# Designing a minibinder for an MrpH-type adhesin domain

The target is a fimbrial adhesin MrpH C-terminal domain-containing protein from Luteibacter sp. 329MFSha, possibly just one domain of it. Its site is a long groove between beta strands, where the fifth strand of a 72-residue binder pairs with the backbone on both sides.

Target sequence: MGQSLCYGGRNEDGDAGKFVNGTCTTLESEKPPVICTVASATVPHGDLTVPAVAGNVKSVAVRVTCTGGAAVVRVRAVRSASNPTATLPLRSDSSVTSHLTVNGSDGASGALVSVGANQAVDVTLTSTLSANAPAAGNLLGNAVMIVDVQ

Starting binder: DPVVDRFRANGYEVVEVIRDGDRRRLTVRFANGAEETIEGNEYDEQGRLVRDPLDFIMIQPVTVTAKLPEDQ

Backbone model:
């Protein structure tokens, strides 16, 4: 038998291939992939009088965690993945909007954050409100945070 | 599918996964009922896939709230 390591069926990636002769394929163990996650968040401005809405600022800490290795991540806060603007209406008529920043950077550009292996860091998510003659009632806007391993 | 498994392991409901060659599109649903669709493979000048964002990103909801009371 002239083959050295060249067969399928036992090396491998779950379901065995049938192998083959010829150039041997070495299964390299890949380093563990770096997986980074971000926590969900609520930014509660609370009860506001109508004059207190414009210019109101609220910040929360949001945890970013990476496992499998150290990473640099870009952290964005945007209206949606398909509409990645940092301006978020809190009403359908846009009488109140929020501008989102991450660590002081515009949410659409995002902030670069270094995270150590199996570590967590907090980023600061900030919502700054603008208003134009808002009526009483609830304000609610849904956005997303996106972490993207660089 | 490792990407789907990673999202599910982090508590996402995966609504749709589309694969068309090297292209991937993932739709997830958050607990608040909102859905997000992630796509946008990166290609080099020769049209070869350089990066699939689904291998590198995670996404979570943010809610911004306030209340303007109606009465004094």
């Amino acid at each position: 038998m002239g083959q050295s390591l060249c067969y399928g069926g036992r090396n491998e990636d779950g379901d065995a291939g049938k192998f083959v002769n010829g150039t041997c394929t070495t299964l390299e163990s890949e380093k563990p992939p770096v997986i980074c996650t971000v926590a969900s968040a609520t930014v509660p401005h609370g009860d506001l009088t109508v004059p207190a809405v414009a210019g109101n600022v609220k910040s929360v800490a949001v945890r970013v965690t990476c496992t499998g290795g150290a990473a640099v991540v870009r952290v964005r806060a945007v209206r949606s993945a398909s509409n990645p603007t940092a301006t978020l209406p809190l009403r359908s008529d846009s009488s109140v909007t929020s501008h989102l920043t991450v660590n002081g950077s515009d949410g659409a550009s995002g902030a670069l954050v270094s995270v150590g292996a199996n570590q967590a860091v907090d980023v600061t998510l900030t919502s700054t409100l603008s208003a134009n003659a808002p009526a009483a009632g609830n304000l609610l806007g849904n956005a997303v945070m996106i972490v993207d391993v660089q | 599918d490792p990407v789907v498994d990673r999202f599910r392991a982090n508590g996402y409901e995966v609504v749709e996964v589309i694969r068309d060659g090297d292209r991937r599109r993932l739709t997830v649903r958050f607990a608040n009922g909102a859905e997000e669709t992630i796509e946008g493979n990166e290609y080099d000048e020769q049209g070869r896939l350089v990066r699939d964002p689904l291998d590198f990103i995670m996404i979570q909801p943010v809610t911004v709230t306030a209340k303007l009371p109606e009465d004094q």

All structures and binding outcomes here are predictions, with no laboratory measurement behind them. Each round applies several binder mutations to the template, the best design so far, and is judged against it.

## Round 1: D52->N / F56->R / P61->L

What happens when the binder loses an acid, gains an arginine and gives up a strand proline?

Predicted binding is about the same, so the template stays. R56 keeps phenylalanine's contacts with target V149 and forms a salt bridge with target D148, but binder R51 loses its own bridge there, which may cancel the gain. L61 trades target S40 for N142. Position 52 has no lasting contact either way.

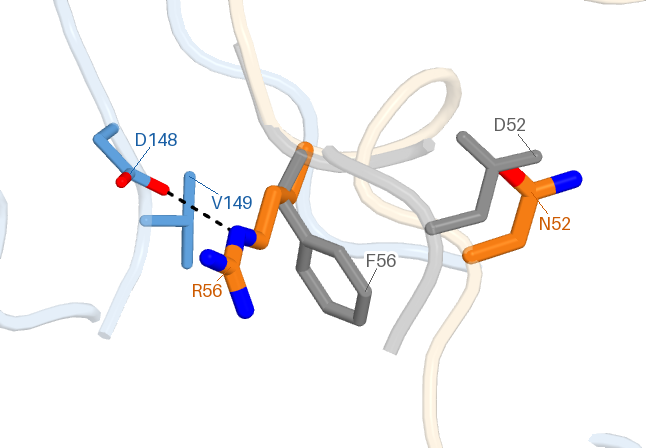
Binder F56->R and D52->N with target D148 and V149; close-ups show old side chains in gray, new ones in orange and target residues in blue. Here and below, any dashes link polar atoms that lie close in one sampled model; only those that persist from model to model count as bonds in the text.

## Round 2: T37->N / F56->I / I59->V

How do a polar swap in the third strand and two smaller hydrophobic residues fare?

They are expected to hurt and are dropped. I56 still meets target V149, V59 still meets target V144 and I146, and N37 only grazes the target. Binder R51 loses its hydrogen bond to target V149. Smaller side chains may bury less surface, but the contacts explain little.

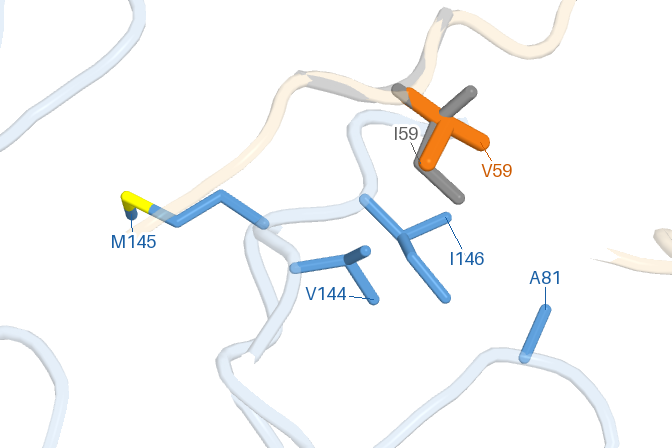
Binder I59->V with target A81, V144, M145 and I146.

## Round 3: V62->W / A66->S / K67->V

What comes of changing the middle of the fifth strand?

Predicted binding is weaker. W62 reaches further than valine, adding target A41, V43 and L100, yet neighboring binder P61 loses its backbone bond to target A41. The large ring may be crowding the groove. S66 adds a hydrogen bond to target G46, and V67 preserves the backbone pairing. The template is unchanged.

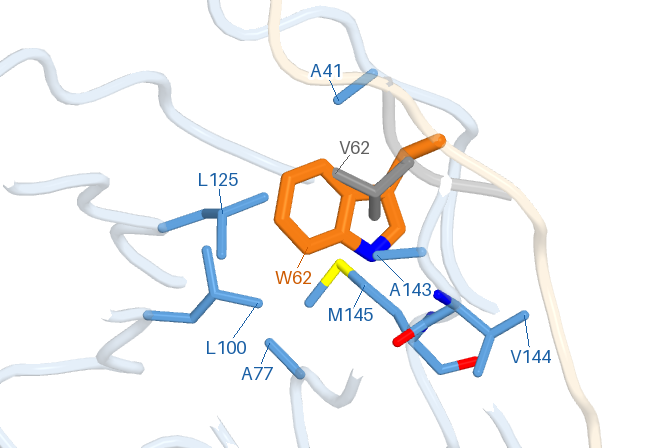
Binder V62->W with target A41, L100, L125 and M145.

## Round 4: F30->L / R51->F / L68->E

What follows from changing the second, fourth and fifth strands together?

The set is expected to hurt, and it is discarded. Binder L68 sits among target V53, P134, A136 and L139, a nonpolar pocket poorly suited to a charge. E68 keeps only A136, and the pose shifts. L30 also loses target V144 and F51 loses the salt bridge to target D148, so the blame cannot be assigned to one mutation.

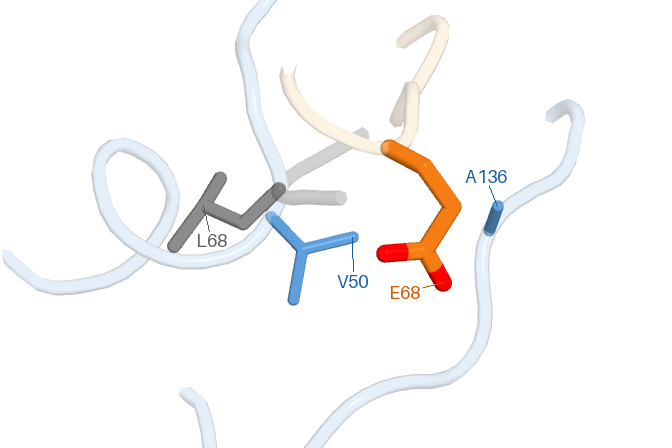
Binder L68->E with target V50 and A136, the old binder laid onto the new pose.

## Round 5: R6->M / Q60->R / L68->A

Does it matter if an arginine leaves the helix, another enters the fifth strand, and a leucine shrinks?

Yes, predicted binding weakens and the template stands. M6 still touches target I35, while R60 keeps glutamine's contacts and adds a hydrogen bond to target V38. A68 retains its backbone bond but no longer fills the pocket, making lost burial the likeliest cost.

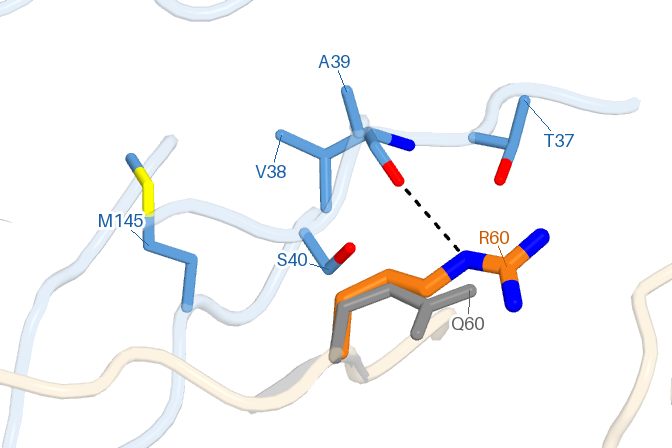
Binder Q60->R with target V38, A39, S40 and M145.

## Round 6: Q60->I / T65->P / L68->D

How does the fifth strand respond to isoleucine, proline and aspartate?

Predicted binding is far weaker, and the variant is rejected. It cannot be placed reliably on the target, so any explanation is inference. Binder T65 pairs with the backbone of target V43 and H45, and proline lacks the amide hydrogen that such pairing uses. D68 would also bring charge to the nonpolar pocket.

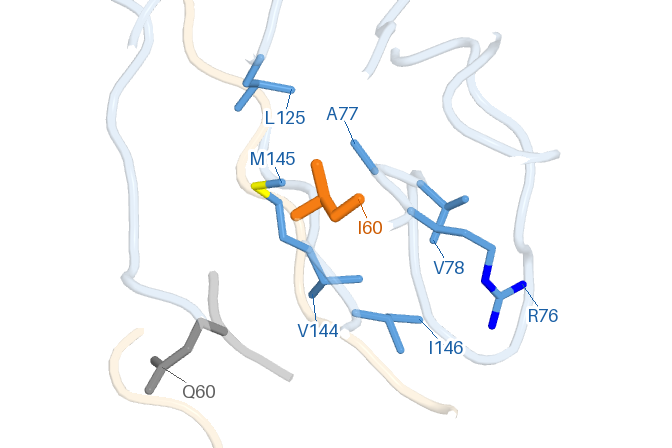
Binder Q60->I with target V144, M145 and I146, the variant laid onto the earlier design's pose.

## Round 7: P53->R / F56->R / P69->K

What do three basic residues do around the ends of the fifth strand?

They are expected to help, and all three enter the template. K69 stays against target D47 and gains backbone bonds to target L48 and V50, plausibly because replacing proline lets the pairing extend. R56 keeps its hold on target V149, while R53 only brushes the target and binder R51 loses its bonds there. F56->R brought no net gain in round 1, which points toward the proline replacements without separating them.

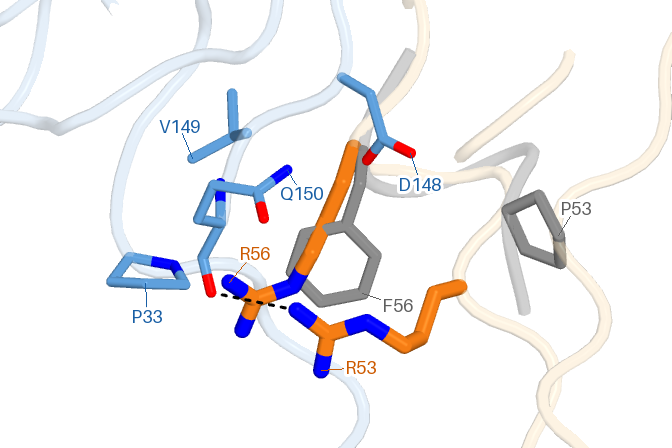
Binder F56->R and P53->R with target D148, V149 and Q150.

## Round 8: D55->E / Q60->K / D71->Y

What is the effect of two loop changes and a lysine at position 60?

Predicted binding falls, so none is kept. K60 matches glutamine's contacts with target V38, A39, S40 and M145. E55 makes no lasting contact, and Y71 merely grazes target T49. The contacts do not account for the loss.

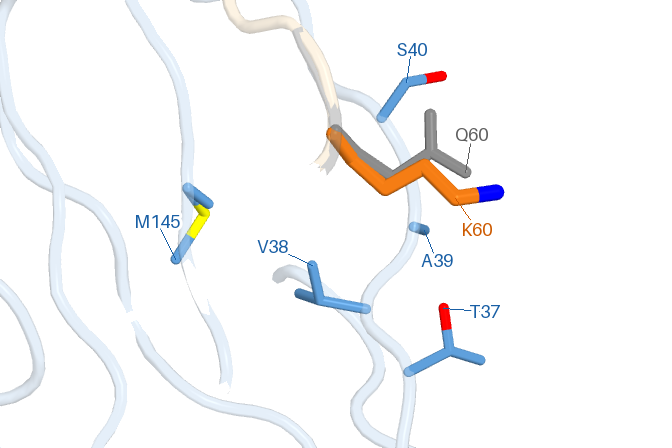
Binder Q60->K with target V38, A39, S40 and M145.

## Round 9: E36->K / P61->F / V62->L

How does a charge reversal combine with two larger strand residues?

The combination is expected to hurt and is set aside. K36 gives up glutamate's contacts with target S80, A81 and V144, and binder F30 loses V144 too. This suggests that the binder's other strands lend useful support. F61 moves from target S40 to N142, while L62 exchanges target L125 for A41.

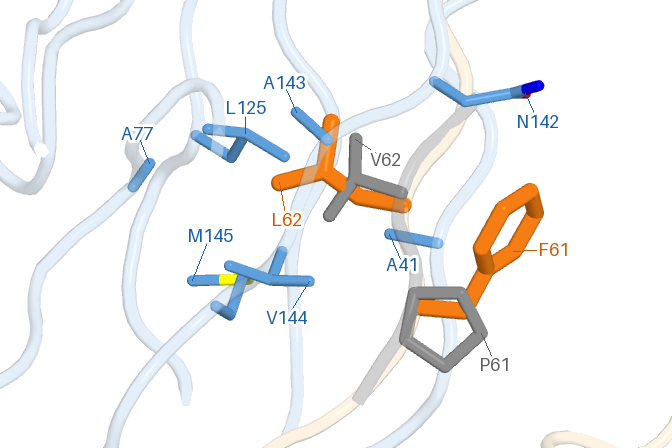
Binder V62->L and P61->F with target A41, L125, N142 and M145.

## Round 10: V64->I / L68->V / K69->M

What if positions 64, 68 and 69 all take different hydrophobic side chains?

Predicted binding hardly moves, and the template remains. I64 adds target L100 to valine's contacts, and V68 still occupies the pocket by target V53, A136 and L139. M69 loses the backbone bond to target V50. Modest nonpolar swaps appear tolerated here, though gains and losses could be offsetting.

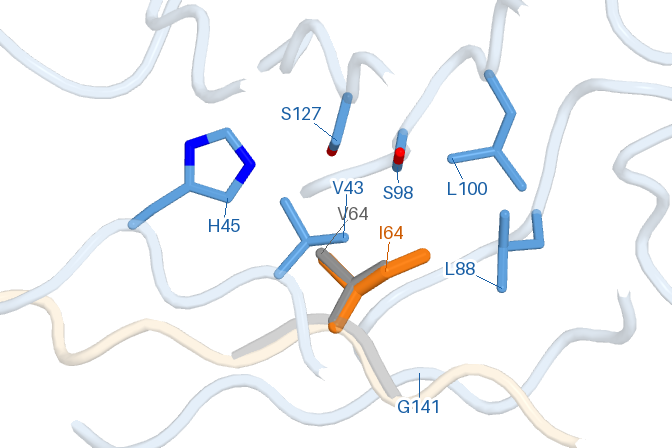
Binder V64->I with target V43, L88 and L100.

## Round 11: G40->N / R56->H / P61->L

What comes of asparagine in the third strand, histidine in the loop and leucine for proline?

Predicted binding is stronger, and this becomes the template. N40 hydrogen-bonds to target D148, where glycine made no contact, and H56 adds a hydrogen bond to the backbone of target V149. L61 trades target S40 for N142, and binder T63 bonds to N142 as well. In this model, binder R53 also forms a salt bridge with D148. Polar partners for that acid may contribute, but no mutation is isolated.

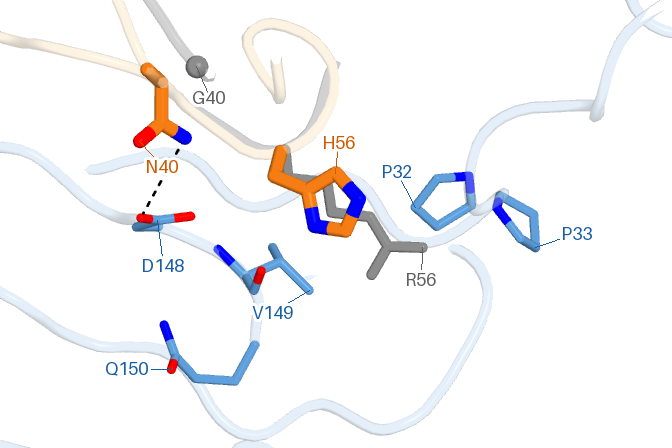
Binder R56->H and G40->N with target D148 and V149.

## Round 12: L54->I / H56->R / I59->L

Do swaps between leucine and isoleucine, plus arginine at 56, make a difference?

They are expected to hurt and are not kept. R56 lacks histidine's extra hydrogen bond to target V149. L59 touches the same target V144 and I146 as isoleucine, though it may suit a strand less well. Position 54 stays out of contact, and the cause remains uncertain.

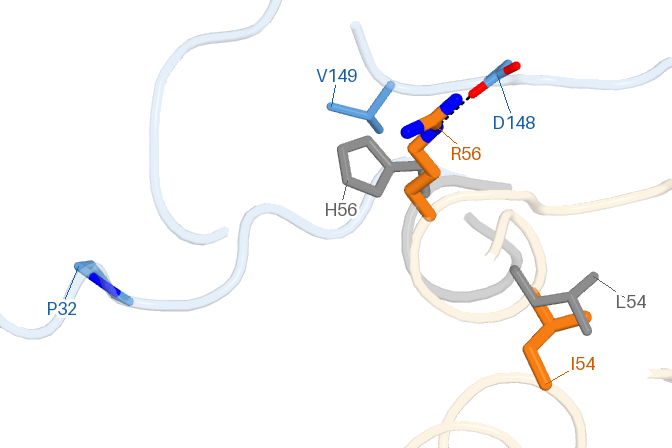
Binder H56->R and L54->I with target P32, D148 and V149.

## Round 13: H56->W / M58->I / K69->Y

How do two aromatic residues and a branched one fare?

Predicted binding is weaker despite a wider interface, so the template holds. W56 spreads over target E30 through P33, I58 adds target C36, and Y69 keeps lysine's contacts. However, binder N40 loses its bond to target D148, and binder R53 its bond to target V149. The added surface may not repay these losses or the missing charge beside target D47.

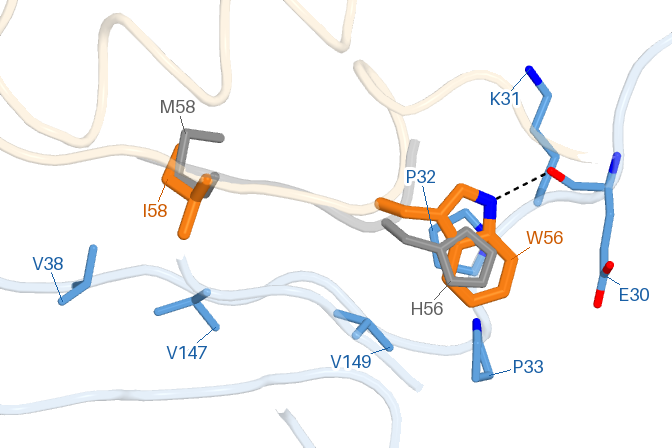
Binder H56->W and M58->I with target E30, K31, P32, P33, V147 and V149.

## Round 14: R53->L / L61->T / K69->N

What happens when two basic residues turn neutral and a leucine turns polar?

The changes are expected to hurt and are dropped. L53 cannot form a salt bridge with target D148. Binder R51 takes over that role, but N40 loses its bond and binder E42 sits close to D148, where like charges may repel. T61 loses target N142. N69 hydrogen-bonds to target D47 but offers it no opposite charge.

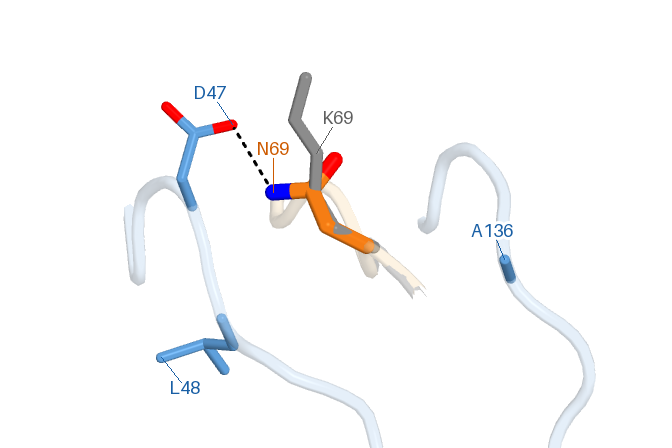
Binder K69->N with target D47, L48 and A136.

## Round 15: N40->D / Q60->Y / K69->S

What do aspartate, tyrosine and serine bring to these strand positions?

They weaken predicted binding, leaving the template in place. D40 loses the hydrogen bond to target D148, as might be expected between acids, and S69 no longer rests against target D47. Y60 reaches target T37 and V147, while binder M58 loses T37, perhaps displaced by the ring.

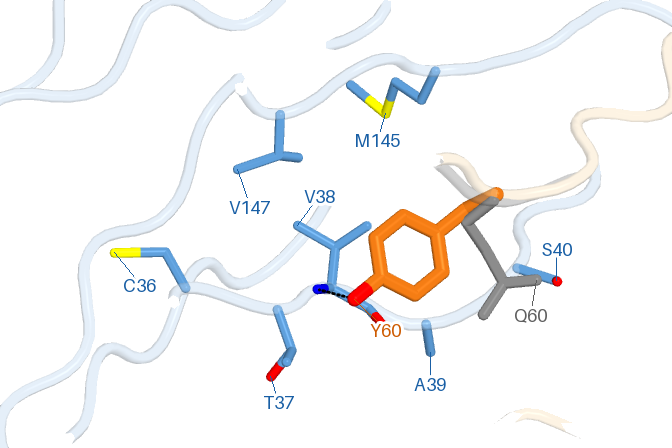
Binder Q60->Y with target T37, V38, A39 and V147.

## Round 16: M58->V / Q60->I / L68->D

How does the fifth strand take two branched residues and an acid?

Predicted binding is far weaker, and the variant is discarded. The strand slips by two residues: V58 takes position 60's place by target M145, and I60 takes position 62's by target A143. D68 hardly meets the target. Q60->I and L68->D also appear in round 6, so the proline there may not have been the only problem.

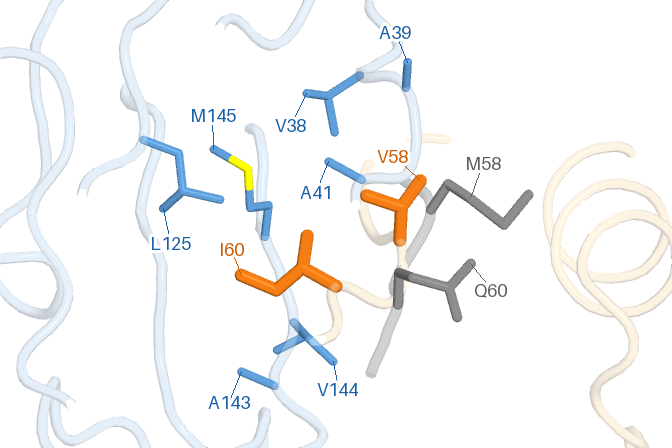
Binder Q60->I and M58->V with target V38, A41, A143 and M145, the old binder laid onto the new pose.

## Round 17: R53->K / A66->I / E70->R

What results from a larger residue at 66 and two changes to charged loop residues?

This set is expected to hurt and is not adopted. I66 adds target L48, L90 and L129 to alanine's contact with L139. K53, although still positive, loses arginine's bonds to target D148 and V149, and binder N40 and H56 lose hydrogen bonds there too. R70 only grazes target A136. These losses could mask any benefit from I66.

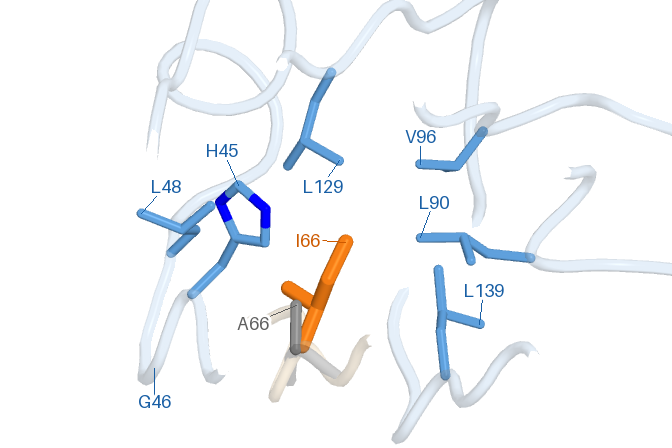
Binder A66->I with target L48, L90, L129 and L139.

## Round 18: Y12->L / H56->R / V62->A

What do two smaller side chains and arginine at 56 do?

Predicted binding is stronger, and all three are carried forward. A62 keeps its backbone bond to target A143 and its contact with M145 but loses L125. Binder V64 shifts from target V43 to S127. R56 gives up histidine's extra bond, and L12, like tyrosine, makes no lasting contact. The contacts do not explain the gain. A small residue at 62 may let the strand settle, consistent with rounds 3 and 9, but Y12->L could instead act through the binder's fold.

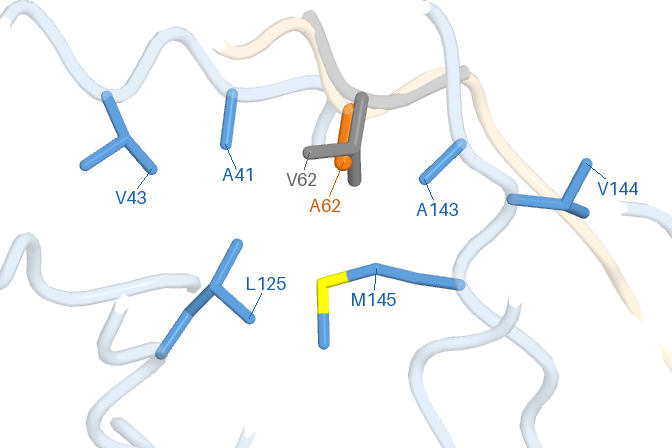
Binder V62->A with target L125, A143 and M145.

## The resulting design

The best design comes from round 18 and carries Y12->L / G40->N / P53->R / F56->R / P61->L / V62->A / P69->K. Its modelled interface is confident, and its predicted binding is far stronger than the starting binder's.

Final binder: DPVVDRFRANGLEVVEVIRDGDRRRLTVRFANGAEETIENNEYDEQGRLVRDRLDRIMIQLATVTAKLKEDQ

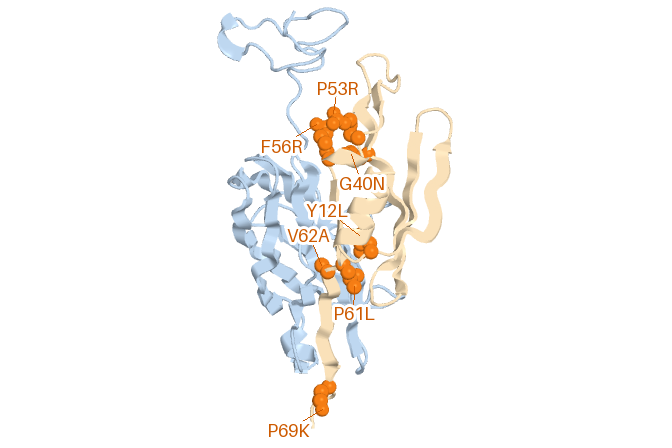
The final complex, with the target in pale blue, the binder in pale orange and side chains that differ from the start as orange spheres.

## What this target wants

The predictions favor a continuous strand from binder position 56 to 69, paired with target G137 through V149 on one side and A41 through L48 on the other. Avoid proline within it. Because mutations come in groups, the side-chain preferences are inferences.

Binder 68 appears to need a hydrophobic side chain such as leucine or valine for the pocket at target V53, A136 and L139. Acids there accompany the worst predictions, and alanine appears too small. Favor valine or isoleucine at 64 and alanine at 62 and 66, and avoid bulk at 62. Keep M58, I59 and Q60, since every variant replacing one has weaker predicted binding.

Toward the strand's ends, the predictions favor lysine at binder 69 beside target D47, arginine or histidine at 56 against target V149, and R53 and N40 near target D148, although their bonds to it do not persist in the final model. Avoid adding acids near D148, and preserve binder F30 and E36 against target V144. Extra contacts from large side chains do not by themselves improve predicted binding.